The target is RNA 2',3'-cyclic phosphodiesterase from a Verrucomicrobiales bacterium.

Target sequence: MSGERIRCFVALDLPGAFRDEATRVQAALRERDLFHGRYTARTNIHLTLKFLGELTPGQVKQAAVVLRGIRFPVCEVRLGGAGMFAPRIIWLKLVGADFFQARVDSELAAWFEPEARFMGHLTIARIKSARDPVALASAVEGLEIAPLTGPANSCSLFRSVLNPEGPRYELLERFEFCHD

Starting minibinder sequence: MIVATYSIYVPERAINDRYADDLERAIMELSLDYGLNKRNPPIFTVEPSKERPGKAILRADVRPRQ

Here is the predicted structure of the unmutated complex.
């Protein structure tokens, strides 16, 4: 029992319509049949604010204590266009989380290094192979994404658990934002 | 010909597709640090590290543009 570590991360909770739109975009991509890979399950679509790494139970408790102490107004977010990281990751841009992400980094700095890089995004697919990277990149750039906006009312501390069909995320605690 | 190689350590479990989060973070960091070109993508390989037990190396080998 001692020494077991669980990978944890902090995520921004999304308006439900954002996941619905992401699912629609995934279906449009699937019809194009331009890569072999996996689509992110609807329930796994999220915006990671901060990776915490492999934590002991005491470290999880400490992270939760810090996160409970942060008071934020409700965060307005907007869904942007599609893109790729080094053609292994297809994502949708998410705008509006930068100031909150920076506050989470700042409040956790005594225990966790700030994120070296942050760009708000929702991973929608992971690519194993593509025969024509140019065609794939062009198709992703050409995806039409509804310009949804909406409130993000909370963030959550998750752990990532191994599952045969990919990672399963277990909610450890949710932290509600303040409304005016 | 390979014109550049970038690499980062990842947990050895990242070789397994079930640990996609470890690999995704590493790919994001490489992409943002080096501006990897999606139309001339690098060749990615992941191999266990002989130097650091329990780690693997994610390599991105960049080829010349056409």
């Amino acid at each position: 029992m001692s020494g077991e570590r669980i990978r944890c991360f902090v995520a921004l909770d999304l308006p439900g319509a954002f996941r619905d739109e992401a699912t629609r975009v995934q279906a449009a991509l699937r019809e194009r049949d331009l890569f072999h890979g996996r689509y992110t399950a609807r329930t796994n679509i999220h915006l990671t604010l901060k990776f915490l790494g492999e934590l002991t139970p005491g470290q999880v408790k400490q992270a939760a204590v810090v996160l409970r102490g942060i008071r934020f107004p409700v965060c307005e977010v907007r869904l942007g266009g599609a893109g790729m990281f080094a053609p292994r990751i297809i994502w949708l841009k998410l705008v509006g989380a930068d100031f909150f992400q920076a506050r989470v980094d700042s409040e956790l700095a005594a225990w966790f290094e700030p994120e070296a890089r942050f760009m708000g995004h929702l991973t929608i697919a992971r690519i194993k192979s593509a025969r024509d990277p140019v065609a794939l990149a062009s198709a992703v750039e050409g995806l039409e994404i509804a310009p949804l906006t909406g409130p993000a009312n909370s963030c959550s501390l998750f752990r990532s658990v191994l599952n045969p069909e990919g990672p399963r995320y277990e909610l450890l605690e949710r932290f509600e934002f303040c409304h005016d | 010909m390979i014109v550049a190689t970038y690499s980062i350590y990842v947990p050895e479990r990242a070789i397994n597709d079930r640990y996609a989060d470890d690999l995704e973070r590493a790919i994001m960091e490489l992409s943002l640090d080096y501006g990897l070109n999606k139309r001339n993508p690098p060749i990615f390989t992941v191999e266990p590290s002989k130097e650091r037990p329990g780690k693997a190396i994610l390599r991105a080998d960049v080829r010349p543009r056409q």

Every structure and binding outcome here comes from computation rather than experiment.

M28R changes binder Met28, which lies in the first helix against the target's Phe85. When it is introduced into the parent, the best design so far, predicted binding is weakened. The variant finds no convincing pose, so the starting design stays. A charged side chain probably suits this aromatic surface less well than a flexible, nonpolar one.

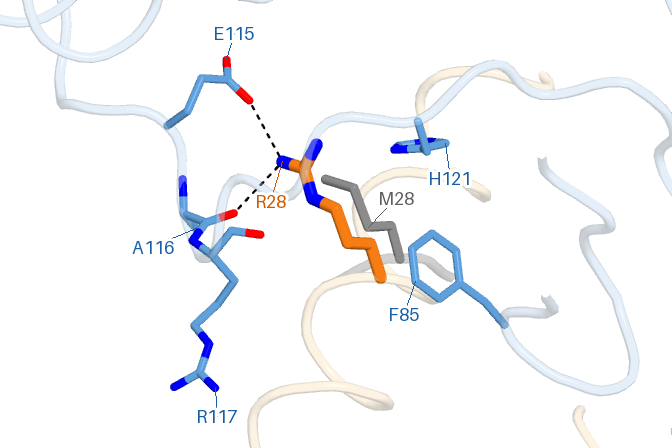
M28R near target Phe85, Arg117 and His121, with the old side chain in gray, the new one in orange and target residues in blue. The close-ups each come from a single predicted structure, whose polar contacts are dashed; the text goes by what most predictions agree on, which may be fewer bonds.

Y19V replaces a binder loop tyrosine that rests on the target's Leu162. Relative to the parent, the swap is predicted to strongly disfavor complex formation, and it is dropped. No reliable pose emerges. Valine is also hydrophobic, but it may be too short to cover the leucine as the ring does.

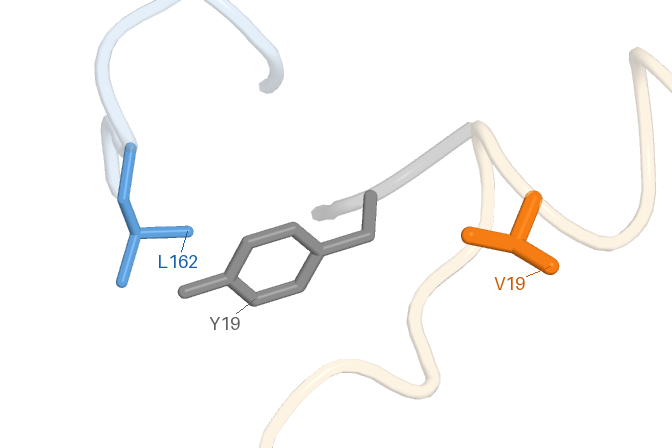
Y19V beside target Leu162, with the variant laid onto the parent's pose.

I15S alters a binder loop residue with no lasting target contact. This variant outperforms the parent in predicted binding and takes its place. Ser15 makes no steady contact either, but binder Asp17 now lies against the target's Arg38, and binder Arg18 reaches Asn163. A few contacts fade, including a like-charge approach of binder Arg13 to target Arg7. The benefit is presumably indirect, perhaps through how the loop settles.

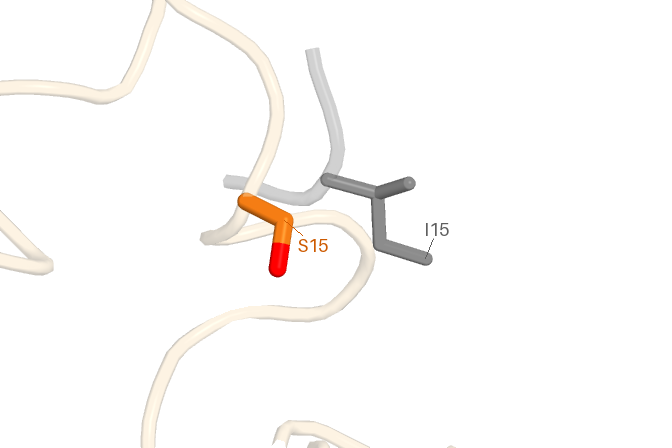
I15S, with no target residue close enough to be drawn.

D17N/R18K/K38L changes three binder loop residues. Asp17 forms salt bridges with the target's Arg38 and Lys128, Arg18 lies along its Leu162, Asn163 and Pro164, and Lys38 touches its Ala137. With these swaps, predicted binding is greatly weakened, and the parent stands. The complex cannot be modelled with confidence. Losing the charge of Asp17 is a plausible cost, but the effects of the three swaps cannot be separated.

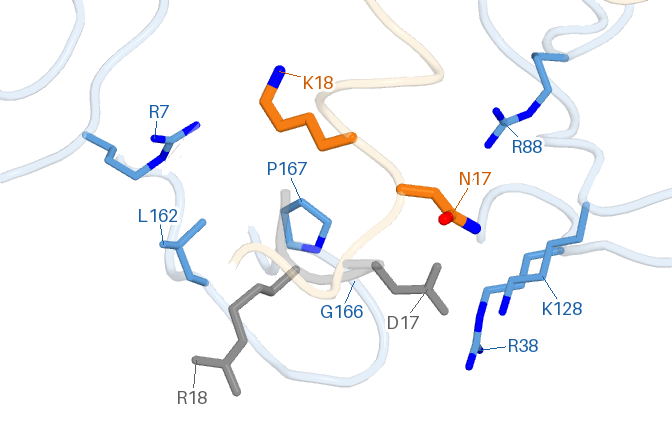
D17N and R18K laid onto the parent's pose, near target Arg38, Lys128 and Leu162.

I27M swaps a residue of the binder's helix that leans on the target's Arg88. In the prediction it favors complex formation, and the variant becomes the parent. Met27 keeps Arg88 and adds Phe85, probably because a longer, unbranched chain can span both. Binder Tyr19 and Leu23 also gain contacts, with target Arg7 and Arg88 respectively, while Arg13 returns to the vicinity of Arg7.

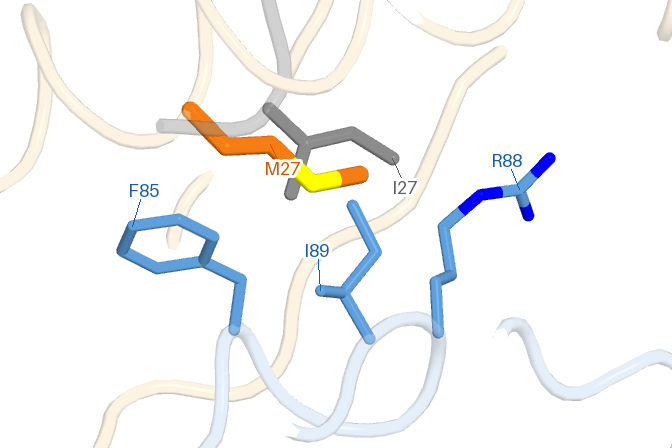
I27M with target Phe85, Arg88 and Ile89.

S31F puts a ring one helical turn further along, where binder Ser31 only grazes the target's Phe85. The variant's predicted binding falls far below the parent's, and it is set aside. Phe31 does meet target Phe85 and Ala86, but binder Glu24 loses Phe85 and Tyr19 loses Arg7. In this sequence, the ring may gain its contacts by disturbing the fit elsewhere.

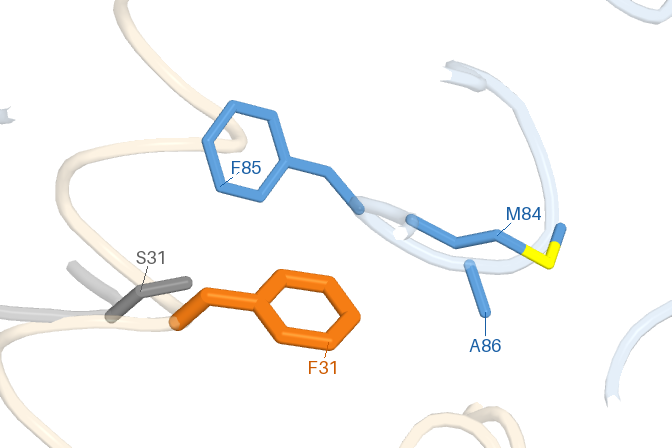
S31F with target Met84, Phe85 and Ala86.

R13D reverses the charge of binder Arg13, a loop residue close to the target's similarly positive Arg7. Binding is predicted to be much weaker, so the parent is kept. Asp13 forms no salt bridge or other steady contact, and binder Tyr19 comes off Arg7. The contacts explain little of the drop, though target Glu54, which paired with Arg13 in the starting design, might repel an acid.

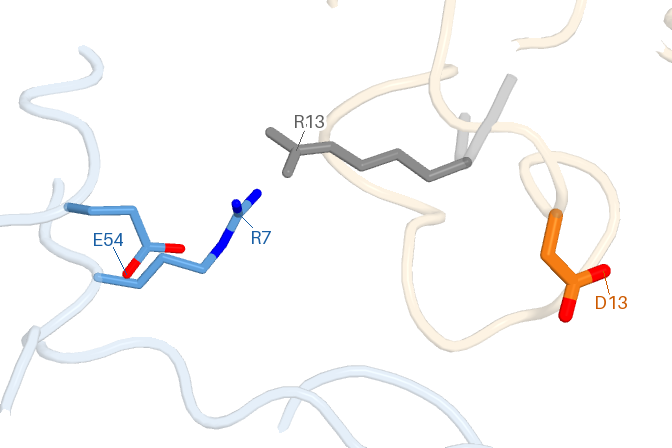
R13D with target Arg7 and Glu54.

D21E/L32I/F44Y makes three conservative swaps. Binder Asp21 has a salt bridge with target Arg126 and a hydrogen bond to Tyr169, while binder Leu32 sits on target Arg117, Phe118 and Met119. In the binder's second strand, Phe44 touches target Phe85 and shares a backbone hydrogen bond with Ala86. Together the swaps are predicted to disfavor the complex heavily, and none is kept. There is no dependable pose to inspect. A longer acid, branching nearer the helix backbone or an added hydroxyl could each upset a close fit.

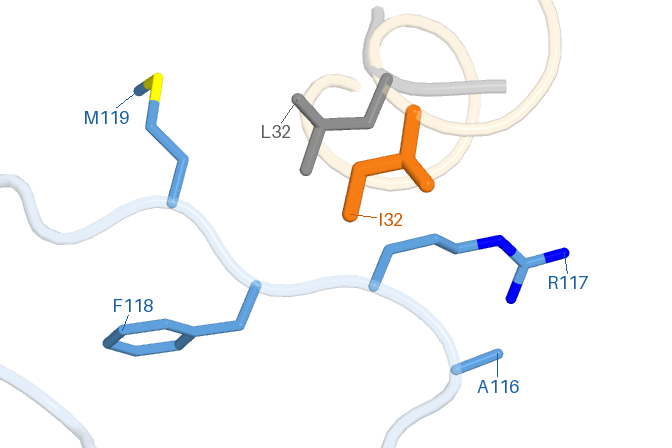
L32I laid onto the parent's pose, beside target Ala116, Arg117, Phe118 and Met119.

R13E/S15I/M27L changes binder Arg13 near target Arg7, restores isoleucine at the contact-free position 15, and replaces binder Met27 on target Phe85 and Arg88. The variant underperforms the parent by a wide margin in predicted binding and is discarded. Neither Glu13 nor Ile15 holds a contact, and Leu27 keeps only Arg88. Binder Met28 also loses target Phe118 and Met119. The result agrees with the earlier single swaps at these positions, without showing which matters most.

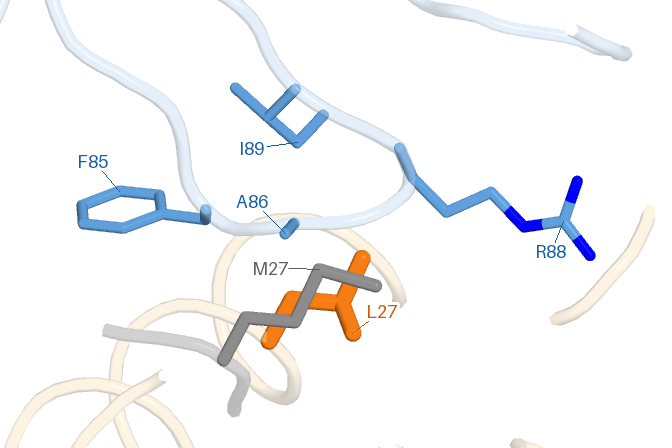
M27L with target Phe85, Ala86, Arg88 and Ile89.

K38V replaces binder Lys38, which now hydrogen-bonds to the backbone of the target's Ala82. Predicted binding weakens sharply, and the parent is unchanged. Val38 touches target Ala137 instead, while binder Tyr19 and Leu23 lose Arg7 and Arg88. A short, nonpolar side chain cannot supply the lysine's hydrogen bond, which may help position the binder.

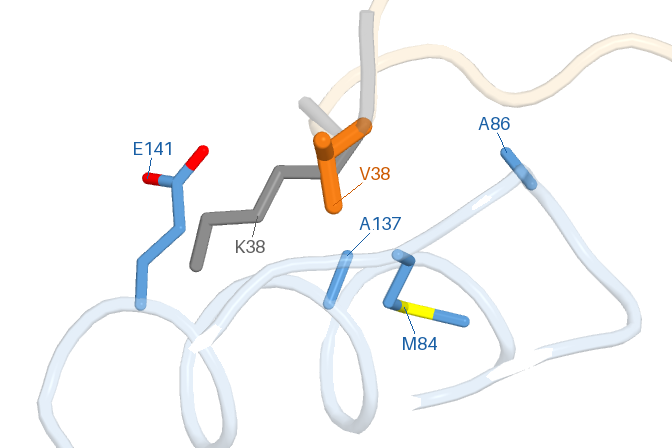
K38V near target Met84, Ala86, Ala137 and Glu141, with the parent binder laid onto the new pose.

S31F/N37D/I43F changes binder Ser31, at the edge of target Phe85, along with Asn37, a loop residue without steady contacts, and Ile43, a strand residue that brushes target Ala86 and Pro87. The combination is predicted to favor complex formation and becomes the parent. Phe31 now lies on target Phe85 and Met119, Asp37 has no steady partner, and Phe43 covers Ala86, Pro87, Pro133 and Val134. That broad nonpolar contact is a plausible source of the gain, but no variant isolates it. Since S31F alone did much worse, its effect seems to depend on the accompanying swaps.

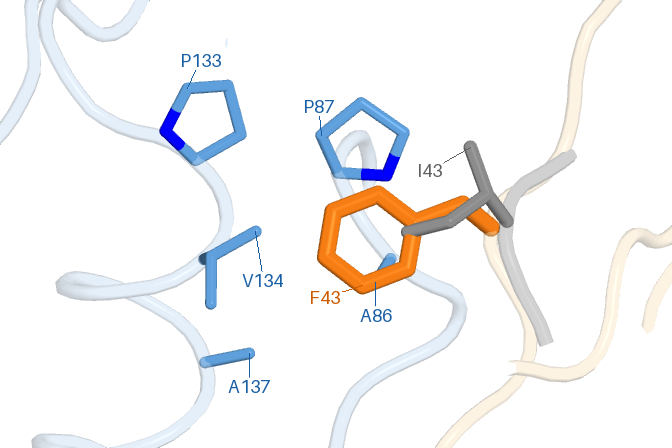
I43F with target Ala86, Pro87, Pro133, Val134 and Ala137.

K38L revisits binder Lys38, which in this parent both bonds to the backbone of target Ala82 and rests against Trp91. The variant's predicted binding trails the parent's badly, so lysine stays. Leu38 retains Trp91 but not the hydrogen bond, and binder Leu23, Glu24 and Met28 each lose a contact. As with valine, nonpolar packing appears to be no substitute for a long chain ending in an amine.

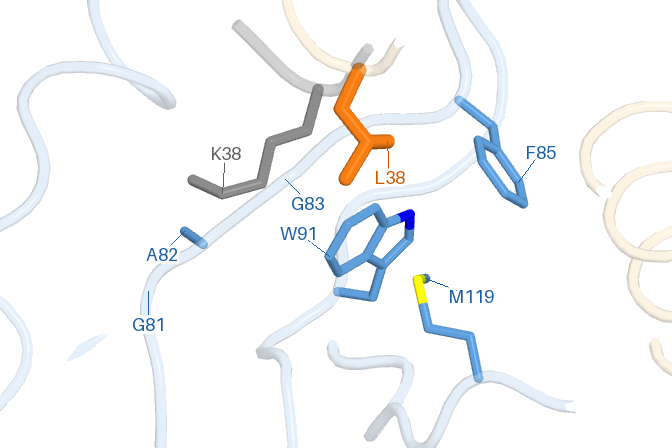
K38L near target Ala82, Gly83, Phe85 and Trp91.

F31V shrinks the binder ring that lies on target Phe85 and Met119. With this swap, predicted binding is weakened, and Phe31 is retained. Val31 reaches only Phe85, and binder Lys38 loses its bond to target Ala82. In this background, the larger side chain probably helps by extending to Met119.

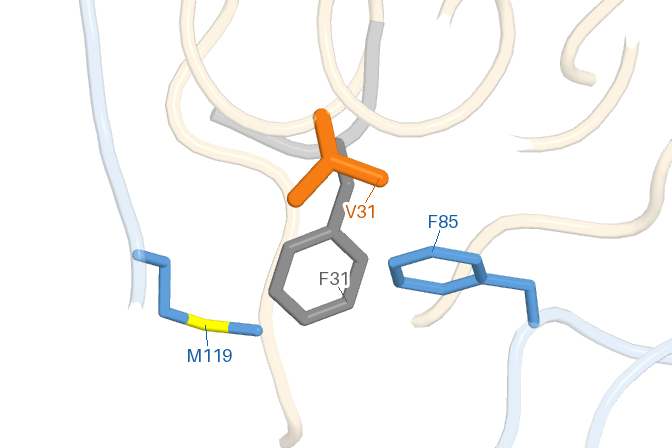
F31V with target Phe85 and Met119.

D22W replaces binder Asp22, a helix residue that forms a salt bridge with the target's Arg7. The swap is predicted to work strongly against complex formation and is not kept. Trp22 makes only glancing contact with target Phe51, and the binder shifts, with Arg18 leaving target Pro164 and Tyr19 leaving Leu162. The lost charge pair and the added bulk could both contribute.

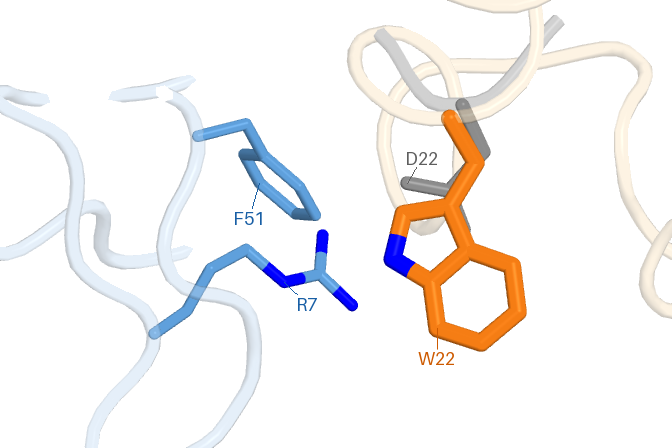
D22W with target Arg7 and Phe51.

R18Y/E24W/F43S changes binder Arg18 on the target's Leu162 to Pro164 loop, Phe43 on the patch around its Pro87 and Pro133, and Glu24 in the helix. Glu24 touches target Phe85 and Ile89, hydrogen-bonds to His121 and Thr123, and forms a salt bridge with Arg126. In predicted binding the variant falls far short of the parent, which remains. No credible pose is found. Tryptophan is unlikely to reproduce the glutamate's polar network, and serine offers little nonpolar surface, but no one swap can be singled out.

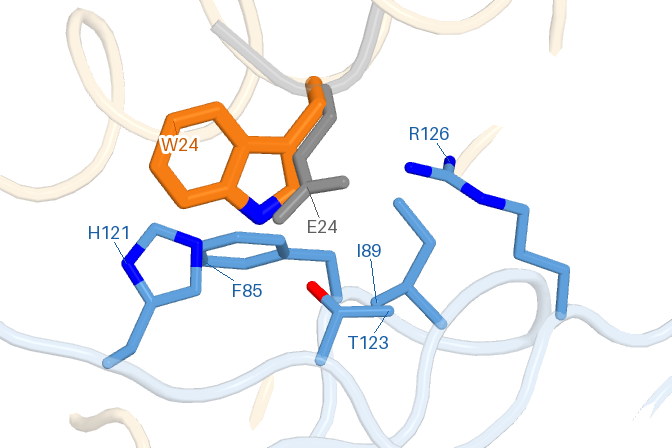
E24W laid onto the parent's pose, among target Phe85, Ile89, His121, Thr123 and Arg126.

The best design overall carries I15S/I27M/S31F/N37D/I43F. It has a confidently modelled interface and is predicted to bind far better than the starting design.

Final sequence: MIVATYSIYVPERASNDRYADDLERAMMELFLDYGLDKRNPPFFTVEPSKERPGKAILRADVRPRQ

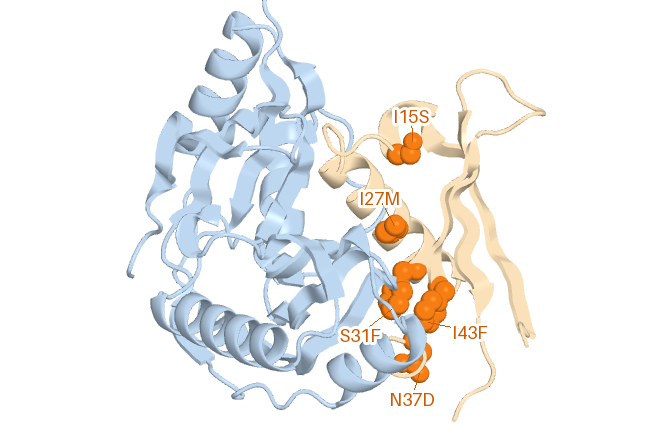
The whole final complex, with the target in pale blue, the binder in pale orange and side chains that differ from the start as orange spheres.

Against this target, the predictions favor a helix that covers Phe85 and the nearby Phe118 and Met119 with nonpolar side chains: binder Met27, Met28, Leu32 and Phe31, the last favored only alongside Asp37 and Phe43. The binder's strand extends that surface, with Phe43 over the target's proline-containing patch and Phe44 pairing with the Ala86 backbone. Acids meet the target's arginines, with Asp22 facing Arg7, and Asp21 and Glu24 facing Arg126. In the binder's loops, the predictions prefer an aromatic Tyr19 on target Leu162, Lys38 reaching the Ala82 backbone, and serine over isoleucine at 15. Support for Asp21, Glu24, Leu32, Phe43 and Phe44 rests on modelled contacts and combined swaps only.

The predictions disfavor arginine at binder position 28, valine at 19, tryptophan at 22, nonpolar replacements at 38 and an acid at 13, even though target Arg7 is close by.